A tyrosine on one of the target's strands, with a proline and an isoleucine nearby, offers a binder a broad ring to lean against. The target is a C-type lysozyme inhibitor domain-containing protein from Novosphingobium, possibly just one domain of it, and the binder is a nanobody. Every structure and binding outcome here comes from computation, with nothing measured.

Target sequence: MLRTSLACLVTLAALATGAQEAHAQARRQIFVQNACSRPLRVLLDYTDHKGLHDQGWYYFNPRESSYLRSPAGDKLTQIEDIPLYAYAETTDTGRKLHWQGNGPEMKRDGGIYRSMPLTTKVDGDGDILARITCD

Starting nanobody: QVQLVESGGGLVQAGGSLRLSCAASGYTSSIVLIGWYRQAPGKERELVAGIFTYPDYAYYADSVKGRFTISRDNAKNTVYLQMNSLKPEDTAVYYCAAFASGTDTNDYWGQGTQVTVSS

Backbone model:
Amino acid sequence: MLRTSLACLVTLAALATGAQEAHAQARRQIFVQNACSRPLRVLLDYTDHKGLHDQGWYYFNPRESSYLRSPAGDKLTQIEDIPLYAYAETTDTGRKLHWQGNGPEMKRDGGIYRSMPLTTKVDGDGDILARITCD
Amino acid sequence: QVQLVESGGGLVQAGGSLRLSCAASGYTSSIVLIGWYRQAPGKERELVAGIFTYPDYAYYADSVKGRFTISRDNAKNTVYLQMNSLKPEDTAVYYCAAFASGTDTNDYWGQGTQVTVSS
């Protein structure tokens, strides 16, 4: 009776204090998977504590996965609870596929692209994992 | 160019409520995200809440979730921040900001409005 309650209380108190302070406005690195057998380019907006940003087009080989990085090589971060909006398209000579939907319009190099929210989850490393699938 | 004007700040007792307004004018068609930020004396500016102009999606800093609500009125080109259950630690200058997609230089900021929460 009393023996089980005491052990649980001590453990929970320590974790709760640390978790609250560590979780304020969590920013997570962005890892993108091209799960298609075709090359893609992705135009993506990300939002951190300074606002909305983009770095232009990211190019992925078939089945390539990578962190998104600034031109200086720094991994990009986004606030966890915000949808990751992107537009994508195939870049090979085959039938053009597009990933677009009901997200914000993105303007780049004179083009206008309707984004969509990517399917995301937070993985075991604490990163936002975004998958782009052909089917 | 976009201009943002905040209003609705003031002095309020802890536990009270205020509603901030951010009126936008100018070339607002390129704006995809409007947010509220705050800065207390001696601290860095921090995110409070944001809302996309399309689709209708809002997000909040953990410190204000459940107490603050961001909303917009497209007919008035105005974004609101309803602040309930105010605490002394909410005391700050509150800024409205607007962001366009596709450029790093399309940040627009208002002048700020003071919110003071007395204990």

That tyrosine is target Tyr85, which the nanobody's CDR2 loop approaches in the starting model. Numbering runs sequentially along each chain and follows no antibody scheme. Each variant is built from, and compared with, the best design so far, called the incumbent. Replaced residues always belong to the binder.

## Variant 1: Y54W and Y59R

Both replacements lie in CDR2, where Tyr54 rests against target Asn102 and Arg114, and Tyr59 against target Ile82. Their predicted effect on binding is strongly negative. No reliable complex emerges. Tryptophan may be too bulky, or arginine's charge may suit the isoleucine poorly.

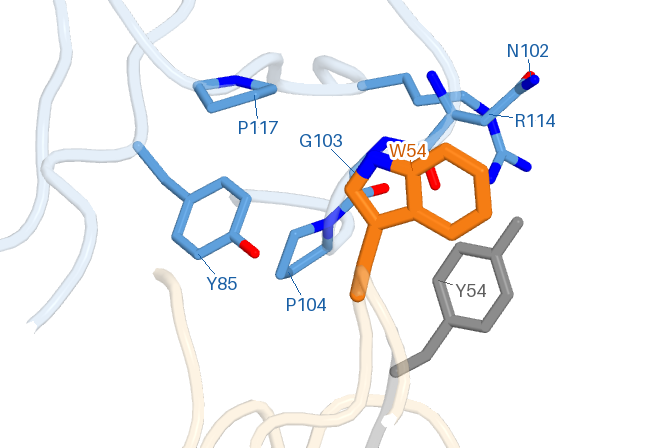
Y54W near target Tyr85, Asn102 and Arg114, with the old side chain gray, the new one orange and target residues blue. Dashes in these pictures mark polar contacts in a single prediction; some don't hold up in repeat predictions, and the text doesn't count them.

## Variant 2: F99A and A100P

In CDR3, Phe99 covers target Gly51 and Leu52, while Ala100 only grazes that leucine. I'd call this pair a heavy loser for predicted binding. The binder's placement becomes uncertain, perhaps because alanine removes a nonpolar surface or because proline constrains the base of the loop.

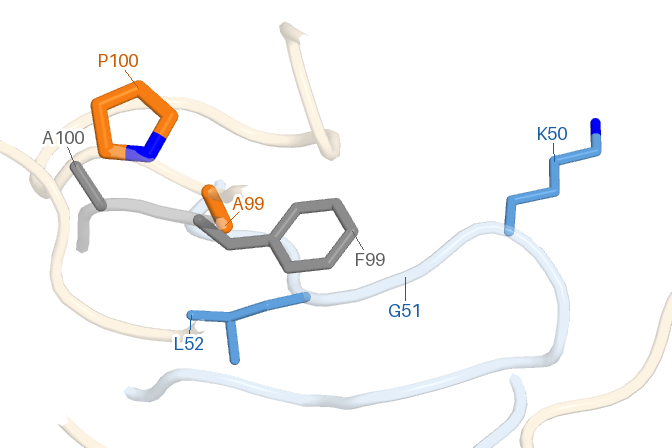
F99A and A100P beside target Lys50, Gly51 and Leu52.

## Variant 3: L33P, Y57K and D104Y

Leu33 in CDR1 meets target Leu52. Tyr57 in CDR2 lies on target Pro83 and hydrogen-bonds to the backbone of target Asp81, and Asp104 in CDR3 brushes target His53 and Asp54. Applied to this binder, the set is predicted to be highly detrimental. With no dependable model and all three loops altered, the cause stays open.

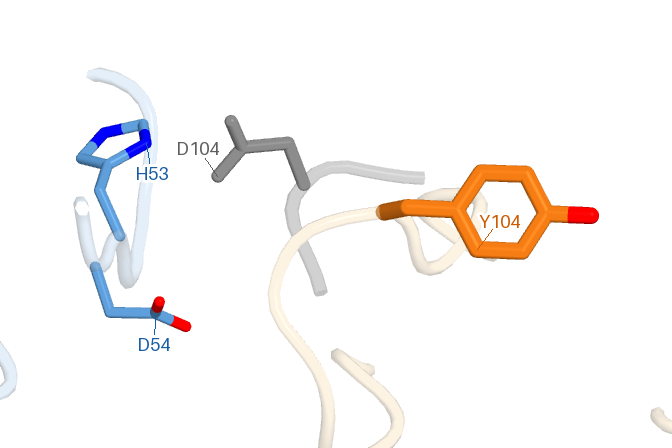
D104Y near target His53 and Asp54, with the variant laid onto the earlier design's pose.

## Variant 4: L33I, P55I and S101K

Leu33 touches target Leu52, and Pro55 in CDR2 sits against target Tyr85, Gly103 and Pro104. Ser101 in CDR3 hydrogen-bonds to target Asp45 and contacts target Met106. With these replacements, predicted binding worsens sharply, and no clear docking remains. Lysine could in principle pair with the aspartate, but may be too long for serine's place.

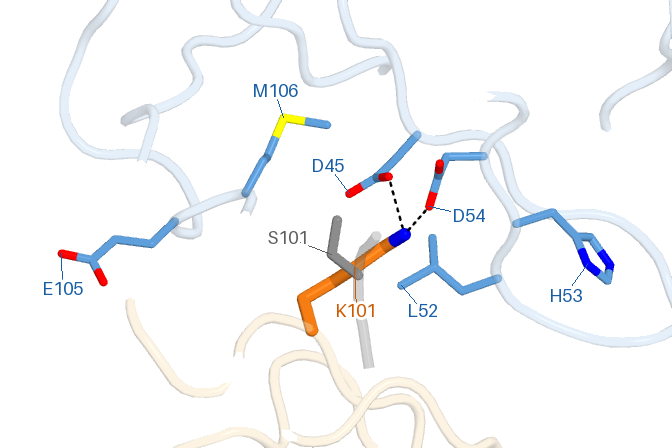
S101K among target Asp45, Leu52 and Met106.

## Variant 5: D104T

Asp104 sits at the edge of the interface, in glancing contact with target His53 and Asp54. The computed binding call for D104T is a gain, and it becomes the incumbent.

Thr104 merely skims target His53. The new contacts arise in the framework: binder Tyr37 hydrogen-bonds to the backbone of target Asp48 and leans on target His49, while binder Glu44 forms a salt bridge with target Arg27. Removing a negative charge near target Asp54 plausibly lets the nanobody settle differently.

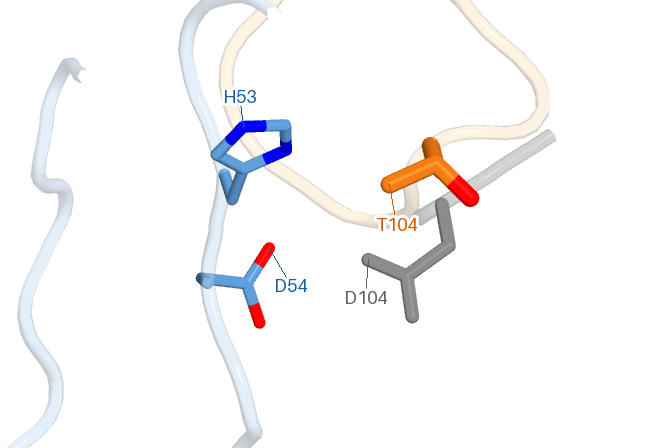
D104T beside target His53 and Asp54.

## Variant 6: L33R, Y54F and G102S

In the new incumbent, Tyr54 has a backbone-mediated hydrogen bond with target Tyr85 and lies along target Asn102, Gly103 and Pro104. Leu33 still meets target Leu52, and the backbone of Gly102 in CDR3 bonds to target Asp54. Should these replacements be made, recognition is expected to deteriorate badly. No trustworthy pose results, and placing arginine's charge against a leucine is one possible cause.

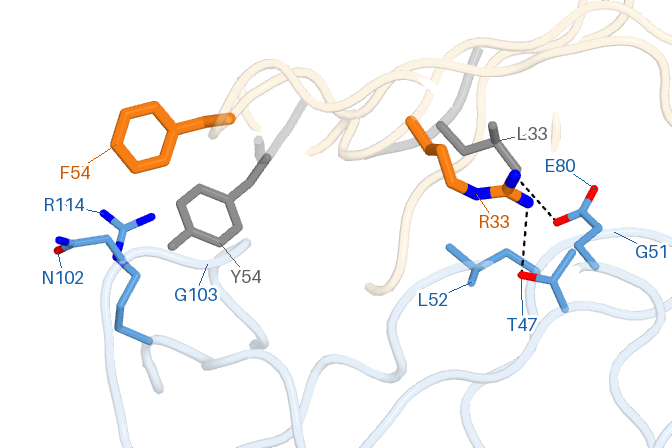
Y54F and L33R with target Leu52, Asn102 and Gly103.

## Variant 7: L33Y, Y59N and T103P

Besides the contact of Leu33 with target Leu52, this variant concerns Tyr59, now hydrogen-bonded to target Gln25 and resting on target Ile79 and Ile82. In CDR3, the backbone of Thr103 bonds to target Asp54. The modelled effect on binding is severely negative, leaving no credible complex. Asparagine probably cannot cover the isoleucines as a ring does, and proline has no backbone amide hydrogen to donate.

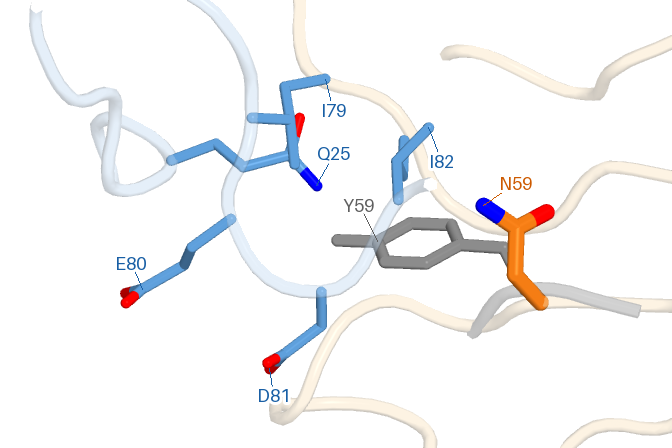
Y59N near target Gln25, Ile79 and Ile82, with the variant superposed on the earlier design's pose.

## Variant 8: Y54K and P55K

Tyr54 spans target Tyr85 and the stretch from Asn102 to Pro104, whereas Pro55 now only grazes that tyrosine. I'd call the two lysines losers for predicted binding, by a wide margin. The binder finds no settled position. Flexible, charged chains are probably poor substitutes for rings on this largely uncharged patch.

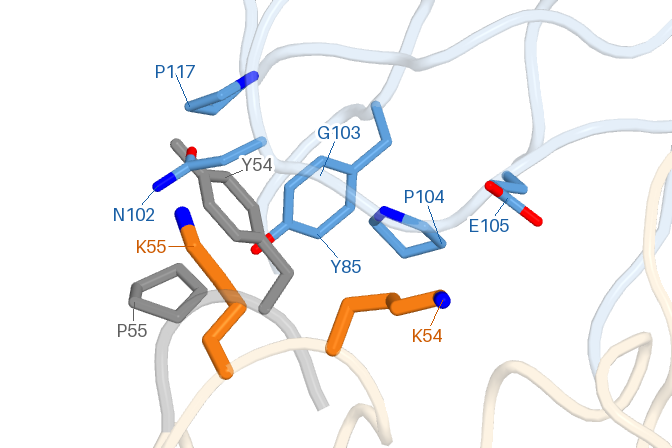
Y54K and P55K by target Tyr85, Asn102 and Pro104.

## Variant 9: F52Y and G102N

Phe52 in CDR2 presses on target Ile82, and Gly102 bonds through its backbone to target Asp54. Applied to the incumbent, this pair is predicted to harm binding greatly. The docking is unresolved. An added hydroxyl may be unwelcome in a nonpolar contact, although the asparagine could equally be responsible.

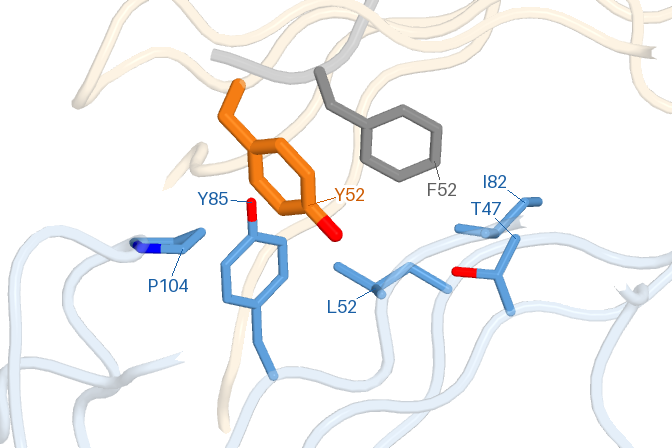
F52Y among target Ile82, Tyr85 and Pro104.

## Variant 10: V32Y and F52I

Val32 in CDR1 contacts target Leu52 and Pro104, while Phe52 contacts target Ile82. Here predicted binding worsens drastically, and no convincing arrangement appears. One side chain grows as the other shrinks, which suggests that shape matters on this surface as well as hydrophobicity.

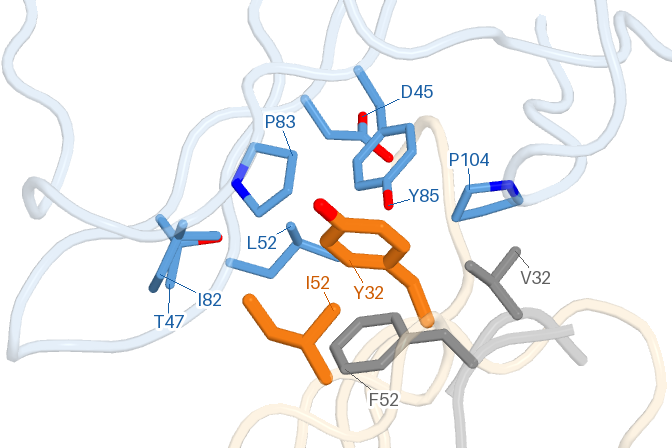
V32Y and F52I with target Leu52, Ile82 and Pro104.

## Variant 11: F52I, Y54W and F99W

Three aromatic residues change: Phe52 on target Ile82, Tyr54 along target Tyr85 and Asn102 to Pro104, and Phe99 on target Gly51 and Leu52. The computed call is a large loss, without a reliable pose. F52I and Y54W have each appeared in an earlier losing variant, but neither is tested alone, so neither can be singled out.

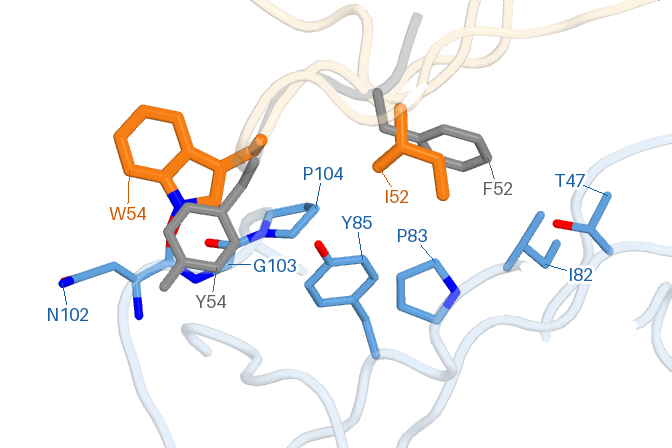
Y54W and F52I near target Ile82, Tyr85 and Asn102.

## Variant 12: Y59V and S101Y

Tyr59 links target Gln25, Ile79 and Ile82, and Ser101 lies against target Asp45 and Met106. Should both be replaced in this way, recognition is predicted to deteriorate steeply. The complex cannot be modelled with confidence. Valine lacks tyrosine's reach and hydroxyl, while a ring may overfill the serine's space.

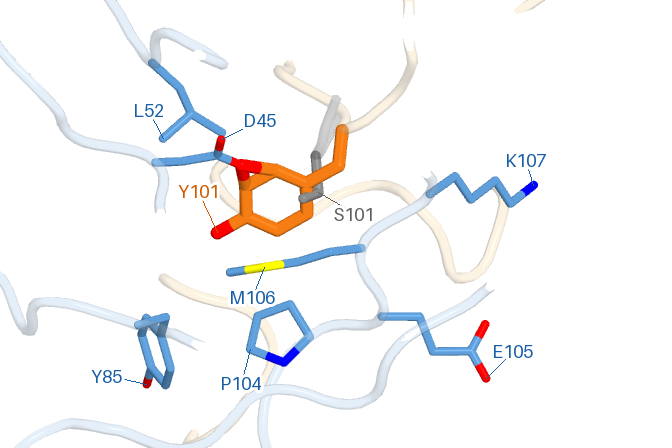
S101Y near target Asp45, Met106 and Lys107.

## Variant 13: T53S and T103D

Thr53 in CDR2 has no persistent target contact, and Thr103 bonds through its backbone to target Asp54. The predicted effect on binding is positive, and both replacements enter the incumbent.

Ser53 lightly touches target Tyr85 and Pro104. Asp103 makes a backbone-to-backbone hydrogen bond with target Lys107, lies against target Arg108 and bonds to the backbone of target Asp109, despite that residue's like charge. Binder Val32 gains target Tyr85, while binder Leu33 loses target Leu52 and binder Gly102 loses its bond to target Asp54. CDR3 seems to trade one attachment for a more extensive one, though Ser53 may also contribute.

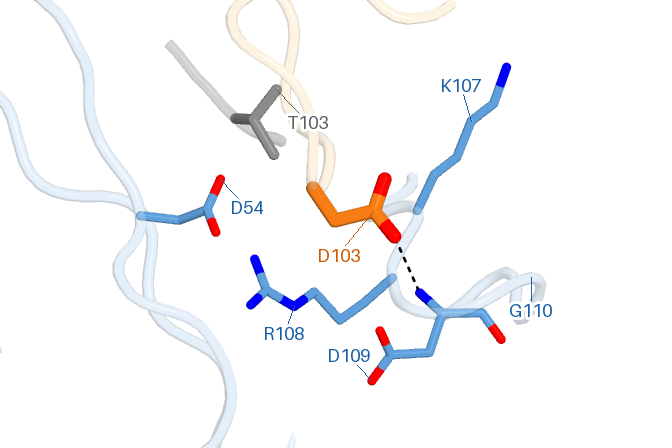
T103D with target Asp54, Lys107, Arg108 and Asp109.

## Variant 14: A100G and D103S

Ala100 scarcely reaches target Leu52, while Asp103 engages target Lys107 through Asp109. I'd call this pair a loser for predicted binding, and the incumbent stays. Gly100 keeps the faint leucine contact, but Ser103 has no lasting partner. The lost attachment is the likely reason, with glycine's flexibility a possible contributor.

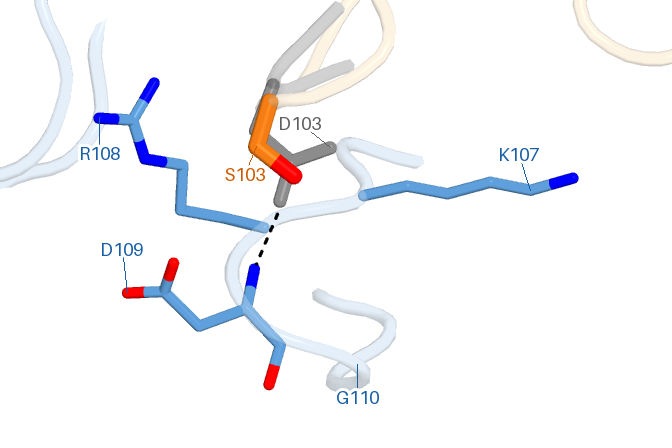
D103S beside target Lys107, Arg108 and Asp109.

## Variant 15: Y57F, G102S and D107S

Tyr57 rests on target Pro83 and bonds to the backbone of target Asp81. In CDR3, Gly102 skims target Asp54 and Lys107, and Asp107 skims target Leu52. Applied to this binder, the set is predicted to be beneficial, and all three replacements are carried forward.

Phe57 keeps the proline contact without the hydrogen bond. Ser102 remains marginal, and Ser107 has no stable contact. Elsewhere, binder Leu33 regains target Leu52, binder Tyr37 reaches target Lys50, and binder Ser101 pairs backbones with target Lys107. The benefit appears indirect and cannot be assigned to one replacement. G102S was also in variant 6, a reminder that a losing combination need not condemn each member.

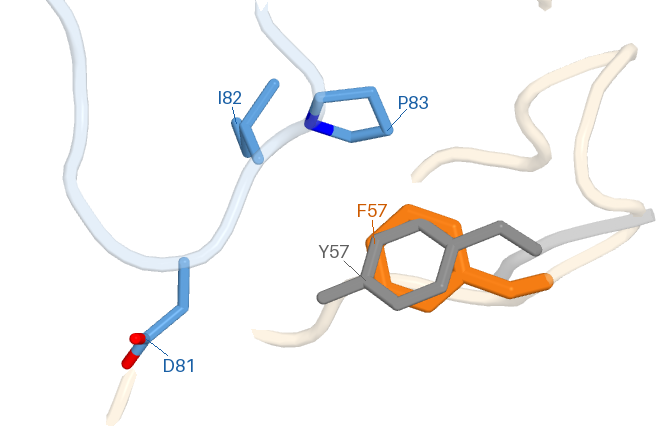
Y57F beside target Asp81, Ile82 and Pro83.

## Variant 16: P55G and S101Q

Pro55 brushes target Tyr85 and Pro117. Ser101 bonds to target Asp45, touches target Met106 and pairs backbones with target Lys107. With this pair, computed binding worsens considerably, so the incumbent stands.

Gly55 loses contact, and Gln101 retains only the methionine. Binder Val32, Tyr37 and Lys43 part from target Tyr85, Lys50 and His23, respectively. Binder Tyr54 gains target Pro104 and binder Thr105 gains target Leu52, but binder Asp62 nears the like charge of target Asp81. Glutamine may be too long to preserve serine's bonds, and glycine may loosen CDR2.

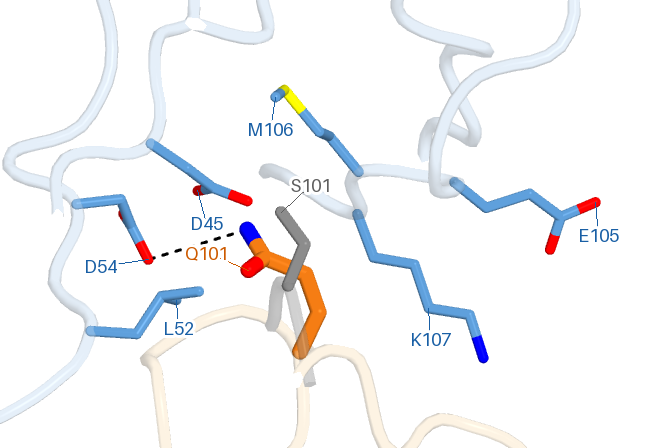
S101Q with target Asp45, Met106 and Lys107.

## Variant 17: S102G, D103T and N106S

In CDR3, Ser102 grazes target Asp54 and Lys107, and Asn106 grazes target Leu52 and His53. Asp103 holds target Lys107 through Asp109, now including a salt bridge to Arg108. The predicted binding call is a large loss, and the incumbent is kept.

Thr103 has backbone bonds to target Lys107 and Arg108 but no salt bridge. Gly102 stays peripheral and Ser106 disengages. Binder Ser101 loses its backbone pairing, and binder Tyr37 and Lys43 lose target Lys50 and His23. Together with variant 14, this suggests that the carboxylate at binder position 103 helps secure the loop.

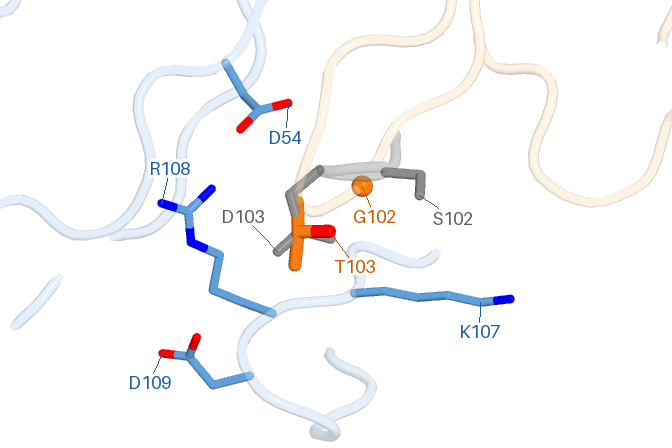
D103T and S102G near target Asp54, Lys107 and Arg108.

## What this target wants

The best design is variant 15, carrying T53S, Y57F, G102S, T103D, D104T and D107S. Its modelled interface is confident, and it is predicted to bind far better than the starting nanobody.

Final sequence: QVQLVESGGGLVQAGGSLRLSCAASGYTSSIVLIGWYRQAPGKERELVAGIFSYPDFAYYADSVKGRFTISRDNAKNTVYLQMNSLKPEDTAVYYCAAFASSDTTNSYWGQGTQVTVSS

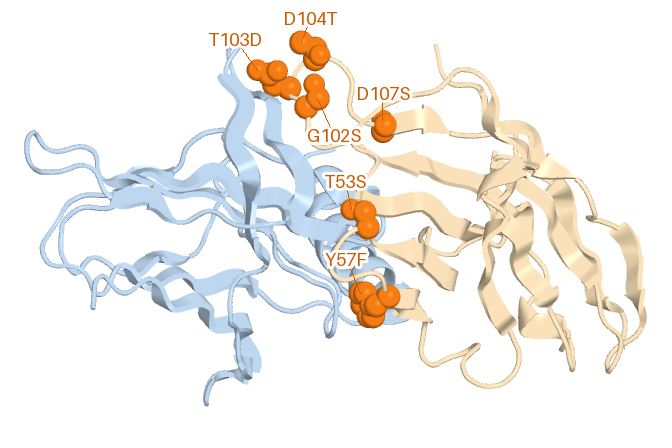
The whole final complex, with the target pale blue, the binder pale orange and side chains that differ from the start as orange spheres.

The predictions favor aromatic CDR2 residues: Phe52 against target Ile82, Pro83 and Tyr85, Tyr54 along target Asn102 and Gly103, and Tyr59 reaching target Gln25, Ile79 and Ile82. At binder position 57, a ring without a hydroxyl suffices on target Pro83. Nonpolar Val32, Leu33 and Phe99 of the binder gather around target Leu52.

In CDR3, they favor a small hydrogen-bonding serine at 101 for target Asp45, an aspartate at 103 for target Arg108 and its neighbors, and an uncharged threonine at 104. The framework also takes part, with binder Tyr37 along target Asp48 to Gly51 and binder Glu44 paired with target Arg27.

The predictions argue against resizing the nonpolar contacts, putting charges into them, lengthening binder residue 101, or removing the carboxylate at 103. These cautions rest on combined replacements, so they are firmer for each region than for any single position.